Researcher: The target is a MarR family transcriptional regulator from Bacillota: MFTIEEFLRISNQMRDYYTKKIKDSFQEFNFSPNEISILIILKNNSTITTSTELKVVLGVSKTLISRSVDSLEKKGLIRICIDGKDTRIHHLRLTDRCQPVLKIIDEEIGKINRTLFYDVSVEEMKSLKQTMNKLQKRVEEGK

The starting binder is a nanobody, numbered sequentially along its chain: DVQLQASGGGSVQAGGSLRLSCVASQNLNNDVEMGWYRQVPGSQRERVALIYKKGTLYAGSVEGRFTISRDNAKNSIYLQMNNLKPEDSAVYYCRADPDREYWGQGTQVTVSS

Co-folded model of the target and the binder:
């Protein structure tokens, strides 16, 4: 019988695989793992724009977020914009100079998807998605 | 579809400069990703410098020393290599669109100490 412990173990293996592939895809370039993660989050989540939000999502120290944001800004990859109504709020925006980095990320994610799912049928993917939605619903109900 | 020819390699002493050229056989638009790669025998090719419509990206080992540029009027990209080090010795290749470009012969750069 498939167990939650088995699911978590497999999920950790897939996360480790994903993380290593992304890190390796930038091995020639001068980026920290946190810098790449920040860019991915900002690319994929239009509602996550502040260092406080990034700290929560990434689960890392405020100091590490601040250093990574400073480095990305110096590289011209992000812009810091002050909120129009509350000057204490600083929004992070991707610049057009991110295009090379975003292109590499998209290409690597495409390769990862092809590798992990090459022999998984449409029906299997649909069944997996339905199963995961049921589990997610149970987790949300138990909060 | 487009063939790219890399040239401008040679031998130079450490601290010297070289400029590599890559000429396309047909016109390229500004949206085509282009780049310089290098390979030392026995190793995988590594990305040296990439140029996109809106930005460039350099390997950490060459940042500040190498500059990629594009001249659309001549269908060319260039790699200006300054302050060369022995570690920069390799065969250099240019490429457009990583899914469609063959690597060709490349151009040898040899930096002596």
């Amino acid at each position: 019988m498939f167990t939650i412990e088995e699911f978590l173990r497999i999920s950790n293996q897939m996360r480790d695989y994903y993380t290593k592939k992304i890190k390796d895809s930038f091995q020639e370039f001068n980026f920290s793992p946190n810098e790449i993660s920040i860019l991915i989050i900002l690319k994929n989540n239009s509602t996550i724009t502040t260092s406080t939000e990034l700290k929560v999502v990434l689960g890392v120290s405020k100091t590490l977020i601040s250093r990574s944001v400073d480095s990305l800004e110096k590289k011209g990859l992000i812009r810091i914009c002050i909120d129009g109504k509350d000057t204490r709020i600083h929004h992070l925006r991707l610049t057009d100079r991110c295009q090379p980095v975003l292109k590499i990320i998209d290409e690597e994610i495409g390769k990862i998807n092809r590798t992990l799912f090459y022999d998984v049928s449409v029906e299997e993917m649909k069944s997996l998605k339905q199963t995961m939605n049921k589990l997610q619903k149970r987790v949300e109900e138990g909060k | 579809d487009v063939q790219l020819q890399a040239s401008g390699g040679g031998s130079v002493q450490a601290g010297g400069s070289l400029r590599l050229s890559c000429v396309a056989s047909q016109n390229l638009n500004n949206d085509v990703e282009m780049g310089w790669y290098r390979q030392v025998p026995g190793s995988q090719r590594e990305r040296v410098a990439l140029i996109y419509k809106k930005g460039t990206l350099y390997a950490g080992s060459v940042e500040g020393r190498f500059t990629i540029s594009r001249d659309n009027a001549k269908n060319s990209i260039y790699l200006q290599m300054n302050n060369l080090k022995p570690e920069d010795s390799a065969v250099y290749y240019c490429r457009a669109d990583p899914d469609r470009e063959y690597w060709g012969q490349g151009t040898q750069v040899t930096v002596s100490s």

Where do they meet?

Modeller: On a target loop, Q27 to F31, and neighbouring helices, including D96 to E107. The binder's CDR2 covers F29, F31 and P100, while binder residues R47, K54 and E33 form salt bridges with target E28, D96 and K103, respectively. All structures and binding effects here are computed and would need confirming by experiment. Each design is compared with the parent, the best so far.

Researcher: Binder L57, in CDR2, rests on target F29, F31 and P100. What does L57→I do?

Modeller: It is predicted to diminish binding, and no reliable pose emerges. Isoleucine is equally hydrophobic but branches next to the backbone, which may fit this patch poorly.

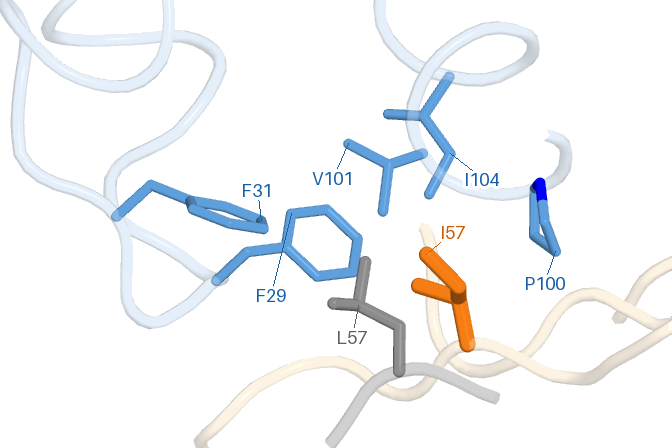
L57→I beside target F29, F31 and P100, with the old side chain gray, the new one orange and target residues blue. Only one of the repeated predictions is pictured each time, with dashes for its possible hydrogen bonds; some don't hold up in repeat predictions, and the text doesn't count them.

Researcher: And L57→A, against the same patch?

Modeller: The modelled interaction gets much weaker, with the binder's placement uncertain. Alanine is probably too short to reach the phenylalanines.

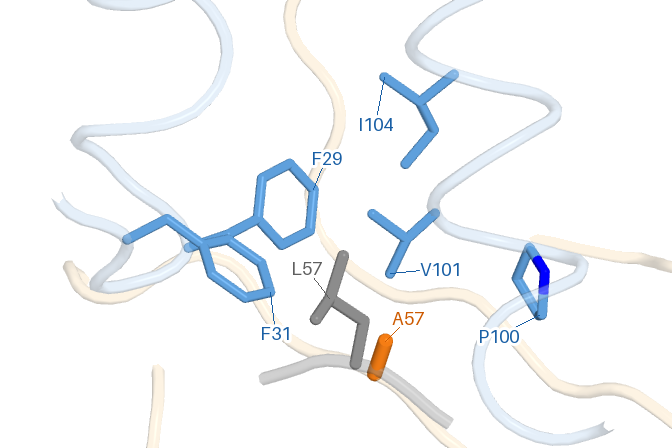
L57→A near target F29, F31 and P100.

Researcher: Binder A59, also in CDR2, lies against target E28. What about A59→V?

Modeller: That design is far less likely to bind, by the model, and has no dependable pose. Next door, binder G60 hydrogen-bonds to E28 backbone to backbone, so room for extra bulk may be scarce.

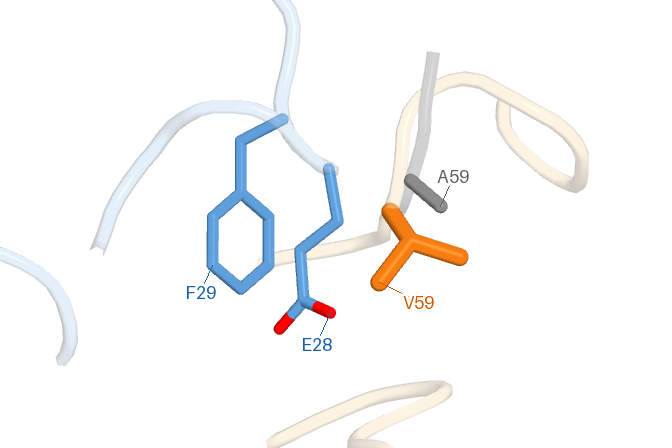
A59→V beside target E28 and F29.

Researcher: In CDR2, Y52 packs against target P100 and K103, while Y58 grazes F29. Suppose we combine Y52→V and Y58→E?

Modeller: The pair is predicted to destabilize the complex, leaving its geometry unresolved. Losing the broad ring at 52 could matter, but so could the new charge at 58.

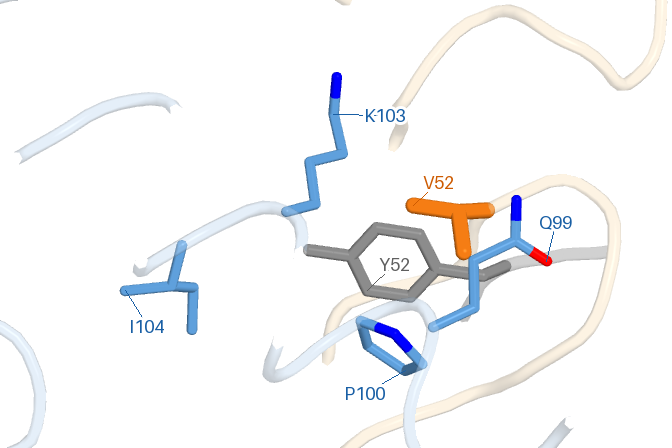
Y52→V near target Q99, P100 and K103.

Researcher: CDR2's K54 lies against target D96 and forms that salt bridge. How does K54→S fare?

Modeller: It is predicted to diminish binding sharply, and the model cannot place the binder with confidence. Serine presumably lacks both the reach and the charge to engage D96.

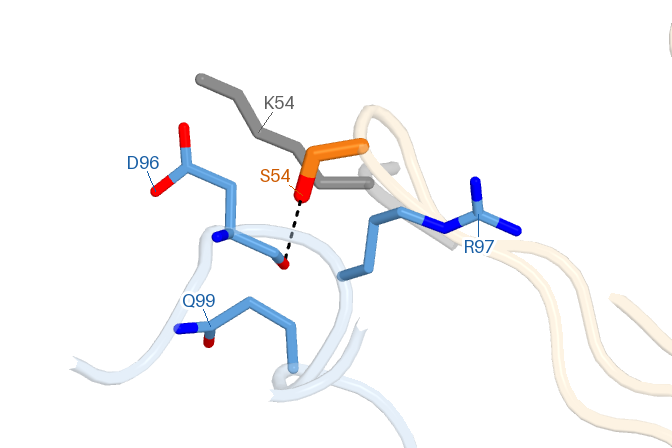
K54→S near target D96, R97 and Q99.

Researcher: What about K54→R with L57→Y, changing both the D96 partner and the residue on target F29, F31 and P100?

Modeller: The modelled interaction becomes much weaker, without a settled pose. Arginine keeps the charge, so suspicion falls on tyrosine's rigid ring and polar hydroxyl, though neither change is isolated.

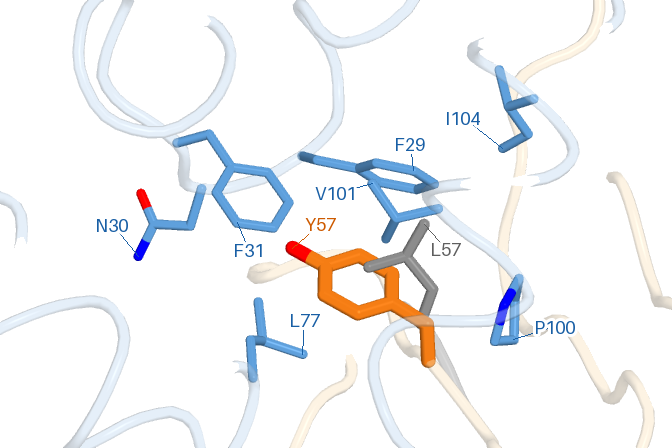
L57→Y among target F29, F31, P100 and V101.

Researcher: Binder Y58 only brushes target F29. What happens with Y58→L alone?

Modeller: It is predicted to boost binding, and this design becomes the parent. Leucine still hardly meets F29, but binder K54 now packs against target Q99. The benefit may be indirect, through how CDR2 sits.

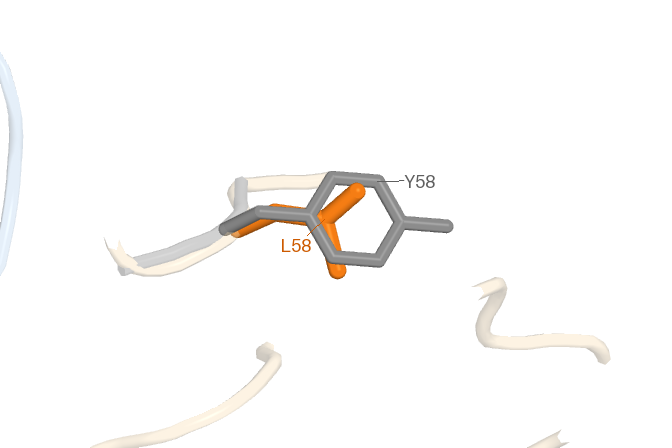
Y58→L, with no target residue close enough to be drawn.

Researcher: In this parent, L57 contacts target V101 as well as F29, F31 and P100. How does L57→I do here?

Modeller: By the model, it is far less likely to bind, and no trustworthy pose appears. Isoleucine has now lost out in both backgrounds, suggesting that shape matters as well as hydrophobicity.

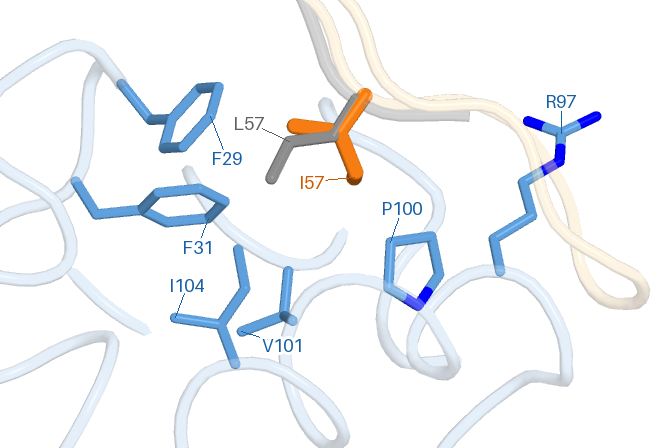
L57→I laid onto the earlier design's pose, near target F29, F31, P100 and V101.

Researcher: Binder Y52 now touches target Q99, P100 and K103, and L57 keeps its patch. What about Y52→F with L57→F?

Modeller: Together they are predicted to destabilize the complex greatly, and the docking is uncertain. A ring may be too wide at 57 even without a hydroxyl, although the hydroxyl lost at 52 could contribute.

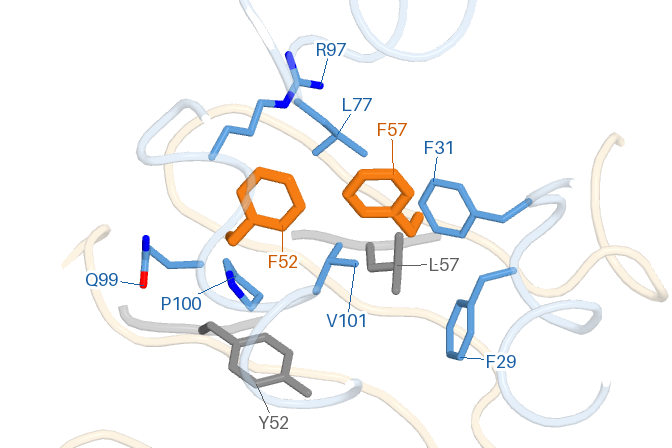
Y52→F and L57→F near target F29, F31, Q99 and P100.

Researcher: Binder L50, in CDR2, sits against target F29. What does L50→W give?

Modeller: A much weaker modelled interaction, with no clear pose. Tryptophan's double ring probably crowds this part of the interface.

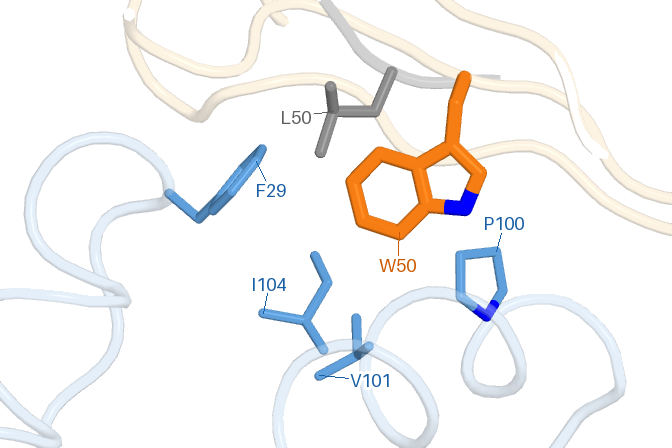
L50→W near target F29, P100 and I104.

Researcher: Consider L50→I at that F29 contact, plus T56→P at a CDR2 position that just skims target P100.

Modeller: Predicted binding is essentially unchanged, so the parent stays. I50 packs against P100 instead of F29, and P56 remains peripheral. Binder K53 picks up target Q99, while K54 loses its packing and backbone hydrogen bond there, and binder D99 approaches the like-charged target E107. These shifts may roughly cancel.

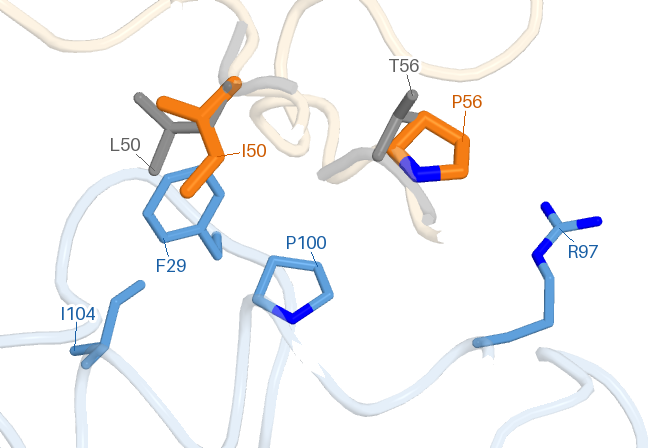
L50→I and T56→P near target F29, R97, P100 and I104.

Researcher: The parent's K54 bridges to target D96 and also packs and hydrogen-bonds with Q99. What about K54→F?

Modeller: That change is predicted to diminish binding. Phenylalanine still lies against D96, but the salt bridge and the Q99 contacts go. As with serine, the missing positive charge is a likely cause.

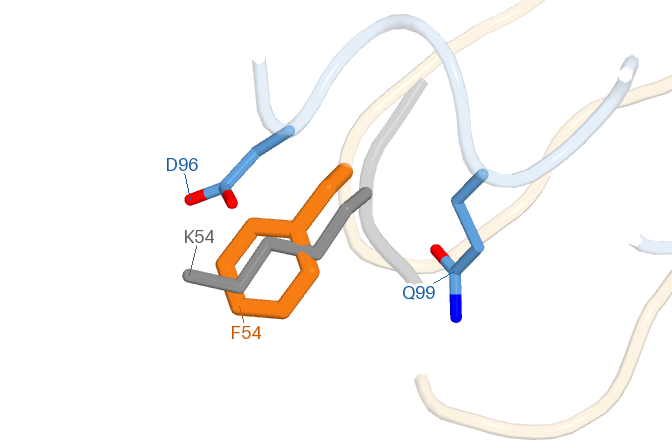
K54→F beside target D96 and Q99.

Researcher: Take Y52→D, where tyrosine meets target Q99, P100 and K103, with L57→Y on the F29 and F31 patch.

Modeller: The design is far less likely to bind, by the model, which finds no convincing arrangement. Aspartate might pair with K103 but gives up the ring's packing, and tyrosine at 57 is again suspect. The blame cannot be divided.

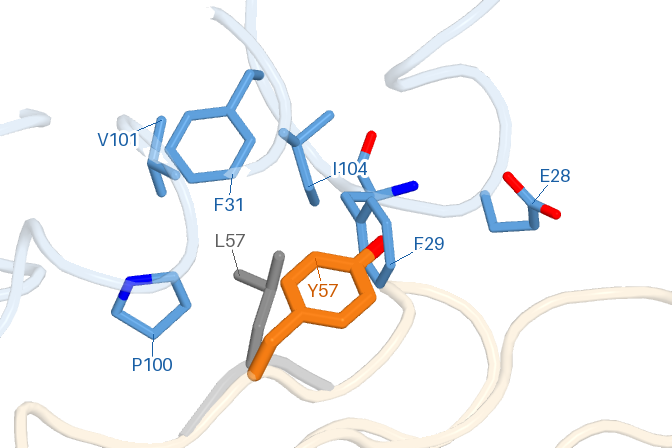
L57→Y laid onto the earlier design's pose, near target F29, F31 and P100.

Researcher: Binder T56 makes only glancing contact with target P100. What does T56→R do?

Modeller: It is predicted to stabilize the complex and is carried forward alongside Y58→L. Arginine also only grazes P100. Binder L50 gains target I104, and K53 gains Q99, while K54 loses its Q99 contacts. The arginine's own contacts do not explain the improvement.

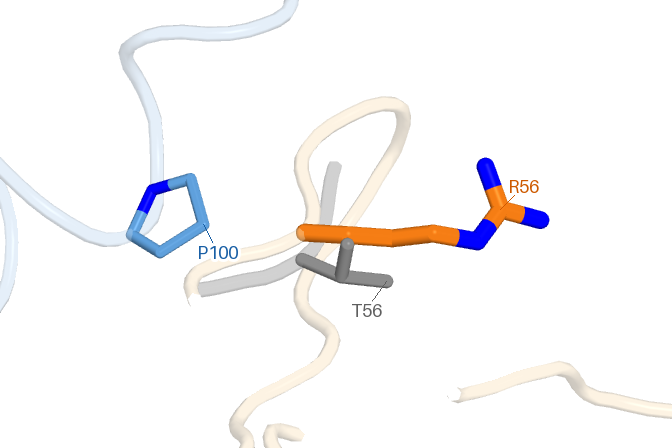
T56→R near target P100.

Researcher: L57 still covers target F29, F31, P100 and V101, and CDR3's P98 has no steady target contact. What about L57→M with P98→G?

Modeller: The modelled interaction gets stronger, and both changes enter the parent. M57 keeps leucine's contacts and adds target F26 and I104, while G98 still has no steady partner. Binder K54 regains its backbone hydrogen bond with Q99, and L50 loses I104. Unbranched, flexible methionine plausibly reaches where the other replacements cannot, but glycine may share the credit.

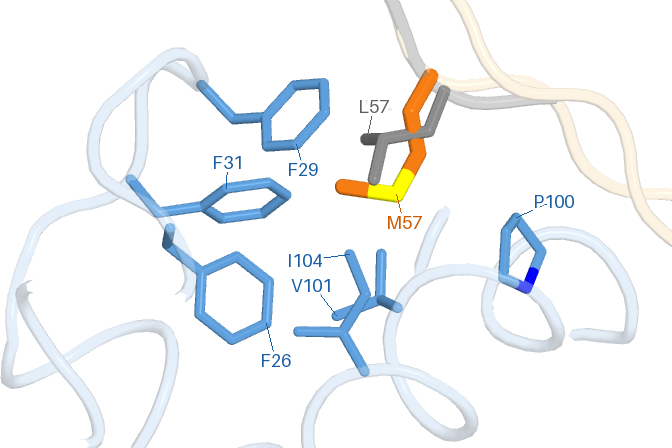
L57→M among target F26, F29, F31, P100, V101 and I104.

Researcher: Binder A59 remains against target E28. How does A59→I fare?

Modeller: It is predicted to destabilize the complex substantially, so the parent stays. I59 packs against F29 instead. Binder R47 loses its hydrogen bonds with target S25 and E28, and L50 loses F29. As suspected for valine, the bulk probably pushes the binder away from the loop.

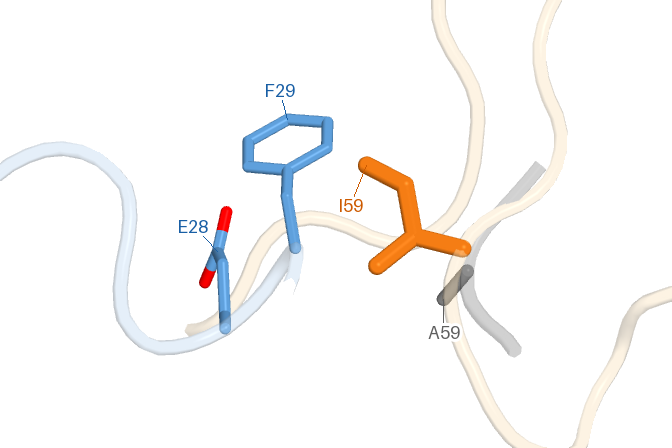
A59→I near target E28 and F29, with the old binder laid onto the new pose.

Researcher: Which design is best overall?

Modeller: The one carrying T56→R, L57→M, Y58→L and P98→G. It is far more likely to bind than the start, by the model, and its predicted interface is confident: DVQLQASGGGSVQAGGSLRLSCVASQNLNNDVEMGWYRQVPGSQRERVALIYKKGRMLAGSVEGRFTISRDNAKNSIYLQMNNLKPEDSAVYYCRADGDREYWGQGTQVTVSS

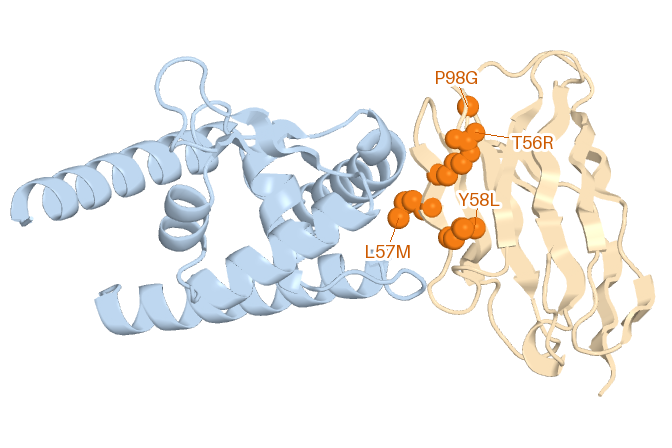
The final complex, with the target pale blue, the binder pale orange and side chains that differ from the start as orange spheres.

Researcher: So what does this target want from a binder?

Modeller: The predictions favor a flexible hydrophobic side chain at binder position 57, ideally methionine, on the target patch around F29, F31 and P100. They favor lysine at 54 facing D96, small alanine at 59 against E28, and a medium aliphatic residue at 50. Tyrosine at 52, on Q99, P100 and K103, looks worth keeping, though it is never changed alone. Arginine at 56 and leucine at 58 seem to help indirectly.

The modelled interface also uses binder R47 and G60 to hold target E28, and binder E33 and D97 to pair with target K103, although these positions go untested. The predictions argue against alanine, isoleucine and probably aromatic rings at 57, uncharged residues at 54, tryptophan at 50, and branched bulk at 59.